The target was a TnsA endonuclease C-terminal domain-containing protein from Bacillales, possibly a single domain of it.

Target sequence: MTELEIPKTLTRNISYIHDYYDIQQYDAFQNINSQTIEDLALELLKRVIDKDRSIREITSLFDKEVHLPFGSGMTLFYHLLAQNIIQIDMLKPLNVEETMVIQTL

Starting design, a 68-residue minibinder: SSDEERLKILINYLSNGGGIKEKARRAYRFFKIFFDMPPEGIEKMKAFLKKNFPEVLPAFLKIVKENQ

Folding the sequences together gives this model.
């Protein structure tokens, strides 16, 4: 990875994750109150830190378990990142198909 | 360890905005979901709040009592 690619990767990740700060702009969450959204985010967070699986696998299983449309769990995952509740290595491309290392401050 | 990671995430979750009452509500939701509400879980959360957010502890205990 060149030095020019590192700044572009970081900028791209920040911009992409920022869109998830307002989670109610997404169809699955438009009619769900903020308290329920927080509870769902905490339930997902528990699965993220307790399992050694890819984020894709975790969020896909989560959607089925809680009866949400496909993609809802992934949206919640990015919401948690946008809120800085969990962190990932922003200098690398986001890869939800592998087990991600969740960083903490 | 998973417990250390949970506590660091809890610090992040409680440190985001809000007053004592909101932090107590957040602590209660985290406790309910992550510690499964047994006596051991309550004691873990009390110890955490006493150490890291002592001003939140009375409000947290009030919420616990109200939901029994």
């Amino acid at each position: 990875m060149t030095e020019l690619e590192i700044p572009k990767t970081l900028t791209r990740n920040i911009s992409y994750i920022h869109d998830y700060y307002d989670i109610q702009q997404y169809d699955a969450f438009q009619n769900i109150n903020s308290q329920t959204i927080e509870d769902l985010a905490l339930e997902l967070l528990k699965r993220v830190i307790d399992k050694d699986r890819s984020i894709r696998e975790i969020t896909s299983l989560f959607d089925k378990e809680v009866h949400l449309p496909f993609g809802s769990g992934m949206t919640l995952f990015y919401h948690l990142l946008a809120q800085n509740i969990i962190q990932i290595d922003m200098l690398k491309p986001l890869n939800v198909e592998e087990t991600m290392v969740i960083q903490t401050l | 360890s998973s417990d250390e990671e949970r506590l660091k995430i809890l610090i992040n979750y409680l440190s985001n905005g809000g007053g004592i009452k909101e932090k107590a509500r957040r602590a209660y939701r985290f406790f309910k979901i992550f510690f499964d509400m047994p006596p051991e879980g309550i004691e873990k959360m009390k110890a955490f709040l006493k150490k890291n957010f002592p001003e939140v502890l009375p409000a947290f205990l009030k919420i616990v009592k109200e939901n029994q």

Much of the site lay along a target helix, where hydrophobic L42, L45 and I49 sat among charged E38, D39, E43, K46 and D50. Nearby loop residues, including I85, I86, I102 and T104, extended the surface. The binder faced it with its first two helices.

Each variant was compared with the baseline, the best design up to that point. All structures and outcomes here came from a prediction model, and none was measured in a lab.

## Variant 1: E5M+I33P

E5M+I33P was strongly disfavored by the calculation, which could not place the binder reliably. In helix 1, E5 had only grazed the target. In helix 2, I33 had rested against target L42 and E43 and made a backbone hydrogen bond to target K46. Proline tends to disrupt helices, making I33P the likelier culprit, though it was not tested alone.

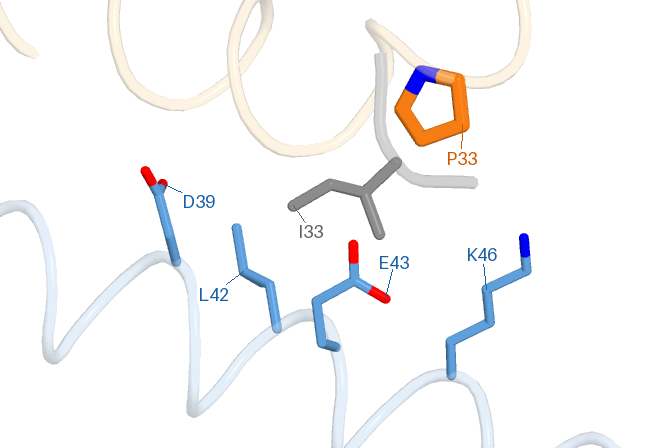
I33P laid onto the earlier pose, with the old side chain gray, the new one orange, and target D39, L42, E43 and K46 blue. Each close-up shows one of several predicted models, with close polar atoms joined by dashes; some don't hold up in repeat predictions, and the text doesn't count them.

## Variant 2: I9T+R29I

I9T+R29I was predicted to impair binding severely. I9, in helix 1, had nestled among target L45, I49 and I86, while R29, in helix 2, had formed a salt bridge with target D39. No dependable pose emerged. A smaller, polar threonine probably suited the hydrophobic patch poorly, and isoleucine had no charge to offer the aspartate.

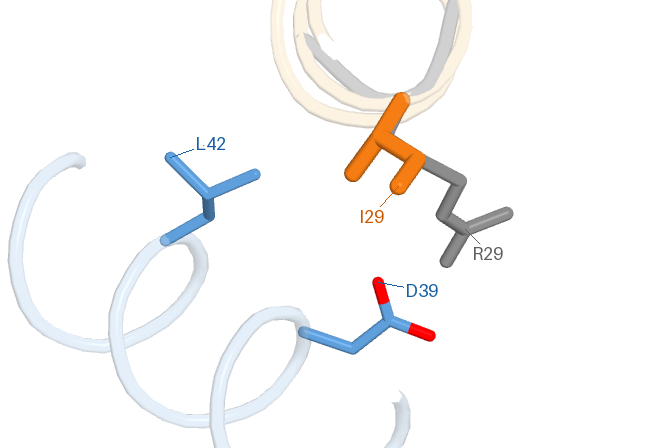
R29I overlaid on the earlier pose, beside target D39 and L42.

## Variant 3: K8I+Y13E

The helix 1 pair K8I+Y13E was far inferior by the score, and its placement was uncertain. K8 had leaned on target T104, and Y13 on target L42 and I85. Putting a carboxylate where an aromatic ring had covered hydrophobic side chains was plausibly costly, although K8I may have contributed.

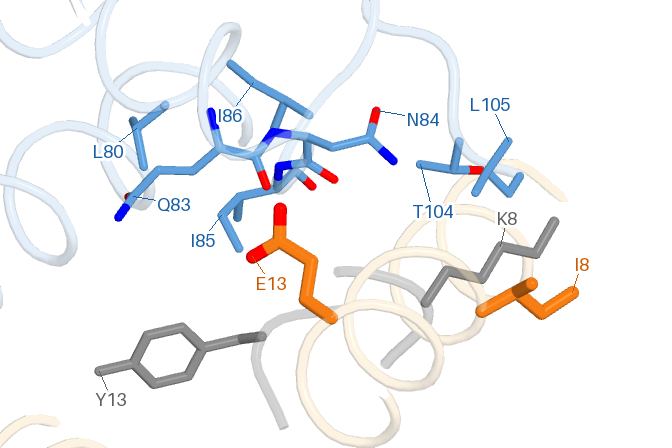
Y13E and K8I overlaid on the earlier pose, with target residues including I85, I86 and T104.

## Variant 4: N16Q+R29Y

N16Q+R29Y was computed to be highly unfavorable. The binder's loop residue N16 had only brushed target Q83 and I85, and glutamine kept its amide chemistry. Losing the charge that paired R29 with target D39 seemed the larger change, but there was no trustworthy pose to check.

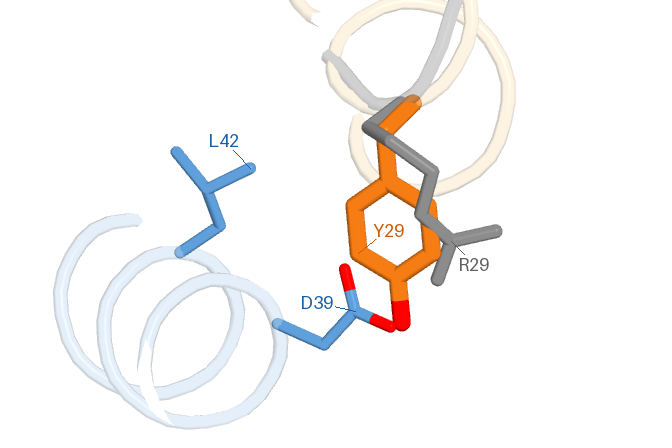
R29Y overlaid on the earlier pose, near target D39 and L42.

## Variant 5: R26I+F34A

R26I+F34A, both in helix 2, was predicted to destabilize the complex greatly, leaving the binder's position unresolved. R26 had formed a salt bridge with target E38, and F34 had spanned target L42, L45, K46 and I49. A charge and a large hydrophobic surface disappeared together, so either loss could have been responsible.

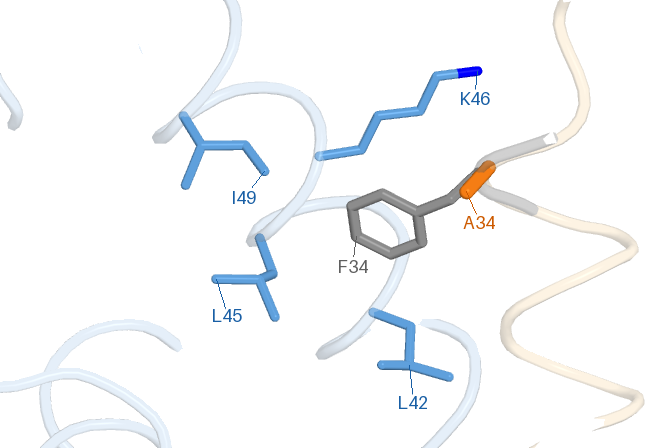
F34A overlaid on the earlier pose, facing target L42, L45, K46 and I49.

## Variant 6: N12H+Y13E

The calculation heavily disfavored N12H+Y13E and found no convincing arrangement. N12, in helix 1, had lain against target I85 and hydrogen-bonded to its backbone. Both variants containing Y13E had now fared badly, suggesting that glutamate was a poor match for target L42 and I85, though each carried a second replacement.

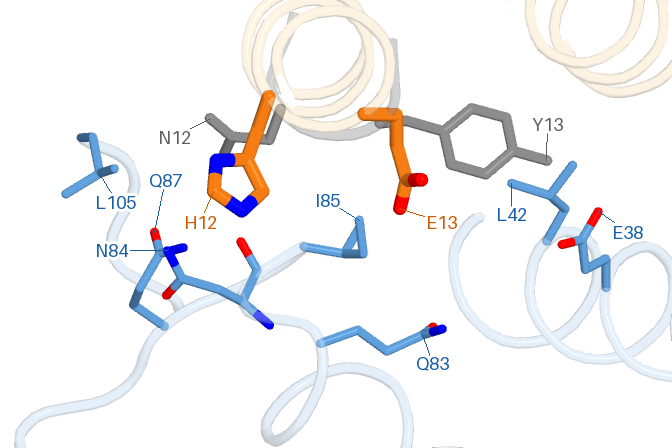
Y13E and N12H overlaid on the earlier pose, with target residues including E38, L42 and I85.

## Variant 7: E5H

E5H was predicted to improve binding and replaced the starting design as the baseline. Glutamate had skimmed target I49, I102 and T104, whereas histidine settled against I102. A largely neutral ring probably suited this mostly hydrophobic corner better than a negative charge did.

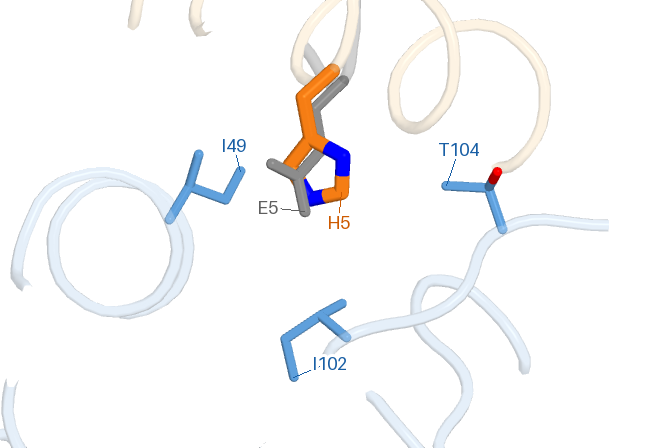
E5H beside target I49, I102 and T104.

## Variant 8: R29Q+I33M

R29Q+I33M was far inferior to the new baseline by the score and could not be positioned with confidence. R29 had touched target Q35 and paired with D39, while I33 had contacted target L42, E43 and K46. Every neutral replacement of R29 had accompanied a large setback, hinting that its charge mattered, but none was made alone.

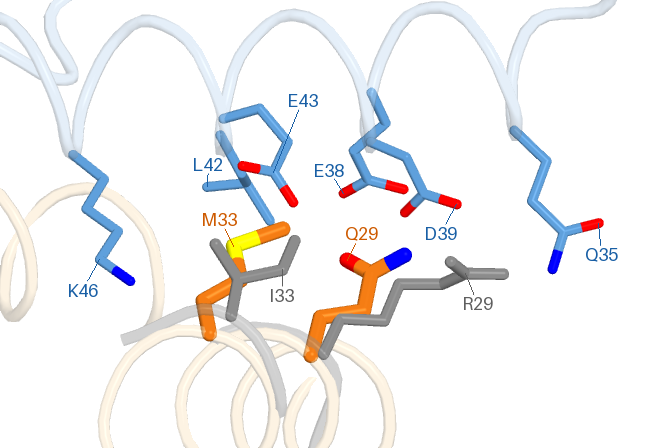
I33M and R29Q overlaid on the earlier pose, with target residues including Q35, D39, L42 and E43.

## Variant 9: H5L+R6K

H5L+R6K, in helix 1, was favored by the calculation, and both replacements were carried forward. Position 5 shifted its packing from target I102 to I49. K6 also lay against I49, giving up the salt bridge R6 had made with target D50. Elsewhere, binder N16 moved its hydrogen bond from the backbone of target Q83 to the side chain, and binder Y13 lost its packing against target E38. Better coverage of hydrophobic I49 may explain the gain, with each replacement's share unknown.

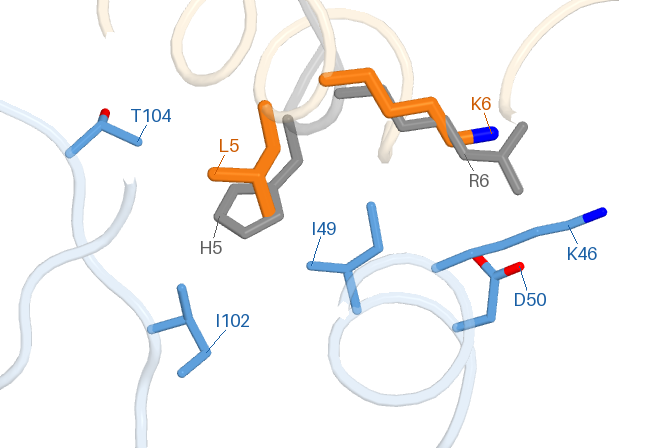
H5L and R6K with target K46, I49, D50, I102 and T104.

## Variant 10: R26H

R26H alone was predicted to impair binding sharply. Histidine still touched and hydrogen-bonded to target E38, but the salt bridge was gone, as was one from neighboring binder R25 to the same glutamate. Binder E22 no longer sat close to E38, yet relief of that repulsion evidently did not compensate. This acidic spot appeared to prefer a positive partner.

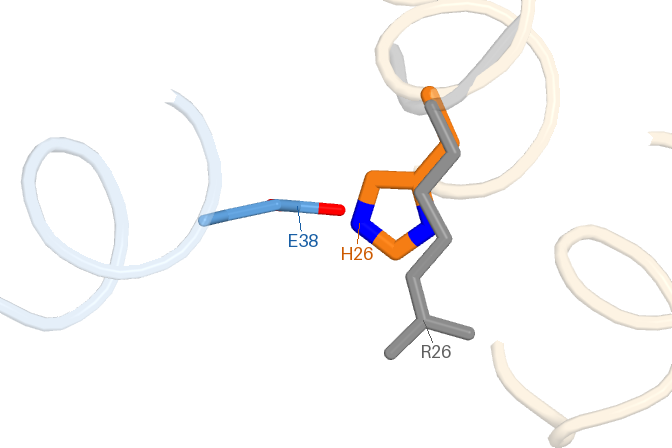
R26H next to target E38.

## Variant 11: S2K+F34V

S2K+F34V was predicted to stabilize the complex greatly and became the baseline. S2, early in helix 1, had made no lasting contact. Lysine reached target I49 and D50 and hydrogen-bonded to the D50 backbone, while binder K6 gained a salt bridge to D50.

In helix 2, valine kept only target L42 from phenylalanine's broad footprint, but binder F30 now pressed against target L42 and L45. The smaller residue may have made room for that ring, one helical turn away. The gain could have come from either replacement or both.

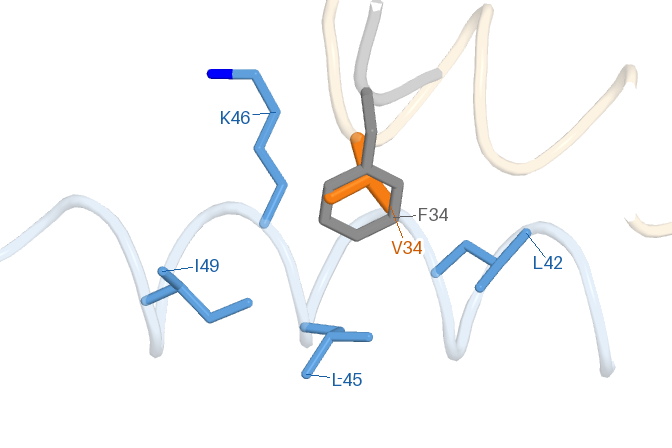
F34V facing target L42, L45, K46 and I49.

## Variant 12: R26K

R26K was about level with the baseline by the score, so R26 stayed. Lysine made only glancing contact with target E38, where arginine had formed a salt bridge. Set beside R26H, this suggested that positive charge near the glutamate mattered more than that particular bridge.

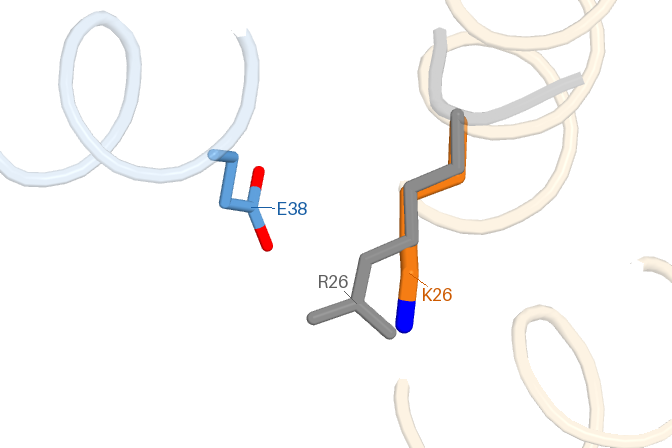
R26K next to target E38.

## Variant 13: R25L+V34F

R25L+V34F was computed to be unfavorable. R25, in helix 2, had touched target Q35 and paired with E38, whereas leucine found no consistent partner. The restored F34 regained target L45 and K46, but binder F30 lost its hold on L42 and L45. That fitted the idea of two rings competing for one patch, although the lost arginine could also explain the decline.

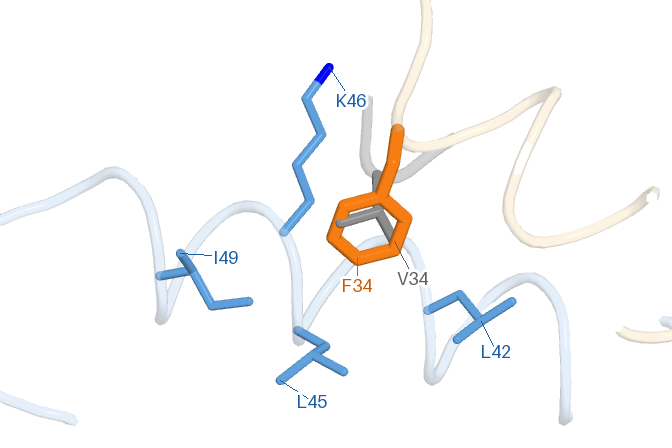
V34F facing target L42, L45, K46 and I49.

## Variant 14: F30L

The single replacement F30L was strongly disfavored by the calculation. Phenylalanine had covered target L42 and L45 from helix 2, while leucine scarcely reached L42. Helix 1 contacts changed too: binder K2 lost target D50 and K6 lost target I49, and new contacts from binder K8, N12 and Y13 did not make up the difference. Position 30 seemed to need the ring's size or shape as well as its hydrophobicity.

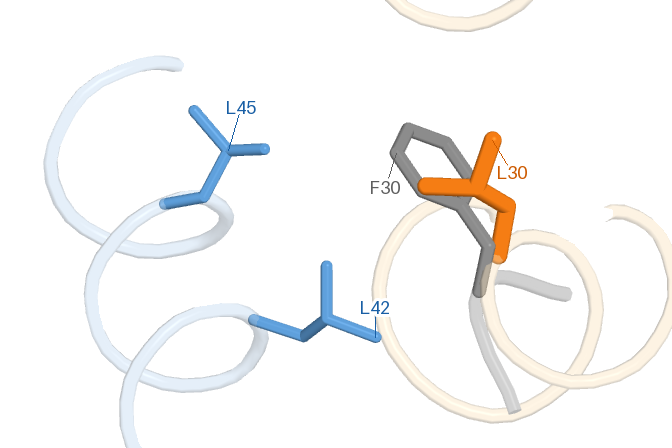
F30L beside target L42 and L45.

## Variant 15: K6R

K6R left predicted binding essentially unchanged and was not kept. Arginine reproduced lysine's packing against target I49 and its salt bridge with D50, although binder K2 lost its packing against that aspartate. Either long, positive side chain appeared to serve here.

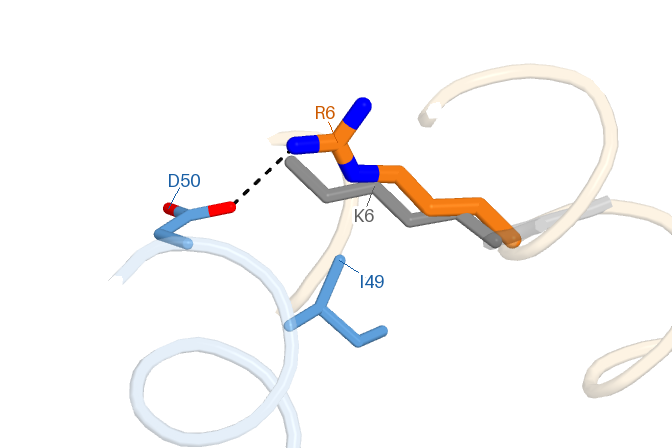
K6R beside target I49 and D50.

## Variant 16: K2T+R25M

K2T+R25M was predicted to destabilize the complex. The short threonine only skirted target I49 and D50, without lysine's hydrogen bond to the backbone. Methionine kept neither of R25's links, to target Q35 and E38. Each replacement removed a positive charge near an acidic target residue, so both may have contributed.

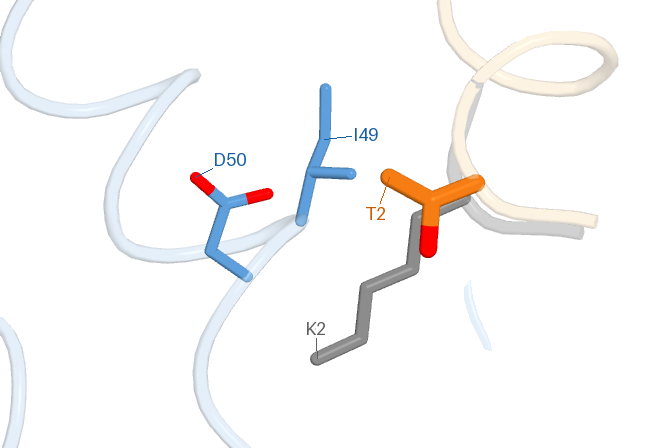
K2T beside target I49 and D50.

## The final design and what the target wanted

The best design was variant 11, which differed from the start by S2K+E5L+R6K+F34V. It was far superior to the starting design by the score, and its interface was predicted with confidence.

Final sequence: SKDELKLKILINYLSNGGGIKEKARRAYRFFKIVFDMPPEGIEKMKAFLKKNFPEVLPAFLKIVKENQ

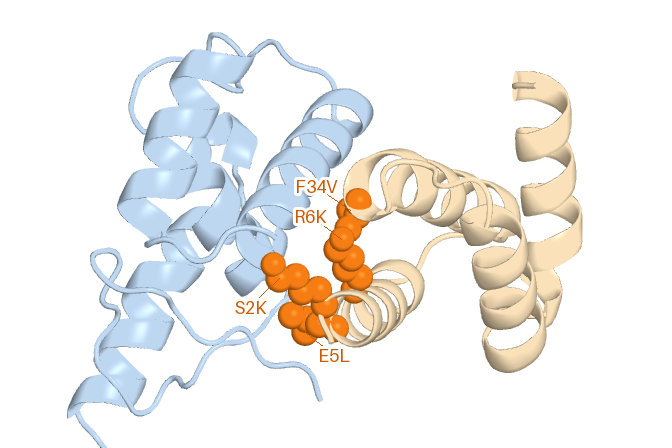
The whole final complex, with the target pale blue, the binder pale orange and the side chains that differ from the start as orange spheres.

The predictions favored a hydrophobic center with positive charge at both ends. In the center, binder L5 and I9 covered target I49 and its neighbors, while Y13, F30, I33 and V34 surrounded target L42. The clearest evidence was for phenylalanine at position 30, which packed best with valine at 34. Along the target's loops, binder N12 hydrogen-bonded to the backbone of I85, and binder K8 rested on T104.

At one end, the predictions favored long, positive side chains near target D50: lysine at binder position 2, and lysine or arginine at 6. At the other, they favored positive residues at 25, 26 and 29, facing target E38 and D39. Among these charges, only the one at 26 was removed in isolation.

The calculation argued most directly against leucine at binder position 30 and histidine at 26, and it preferred a neutral residue to glutamate at 5. Paired replacements gave less certain warnings against a small polar residue at 9, an acid at 13, proline at 33, and neutral side chains opposite the target's acidic residues.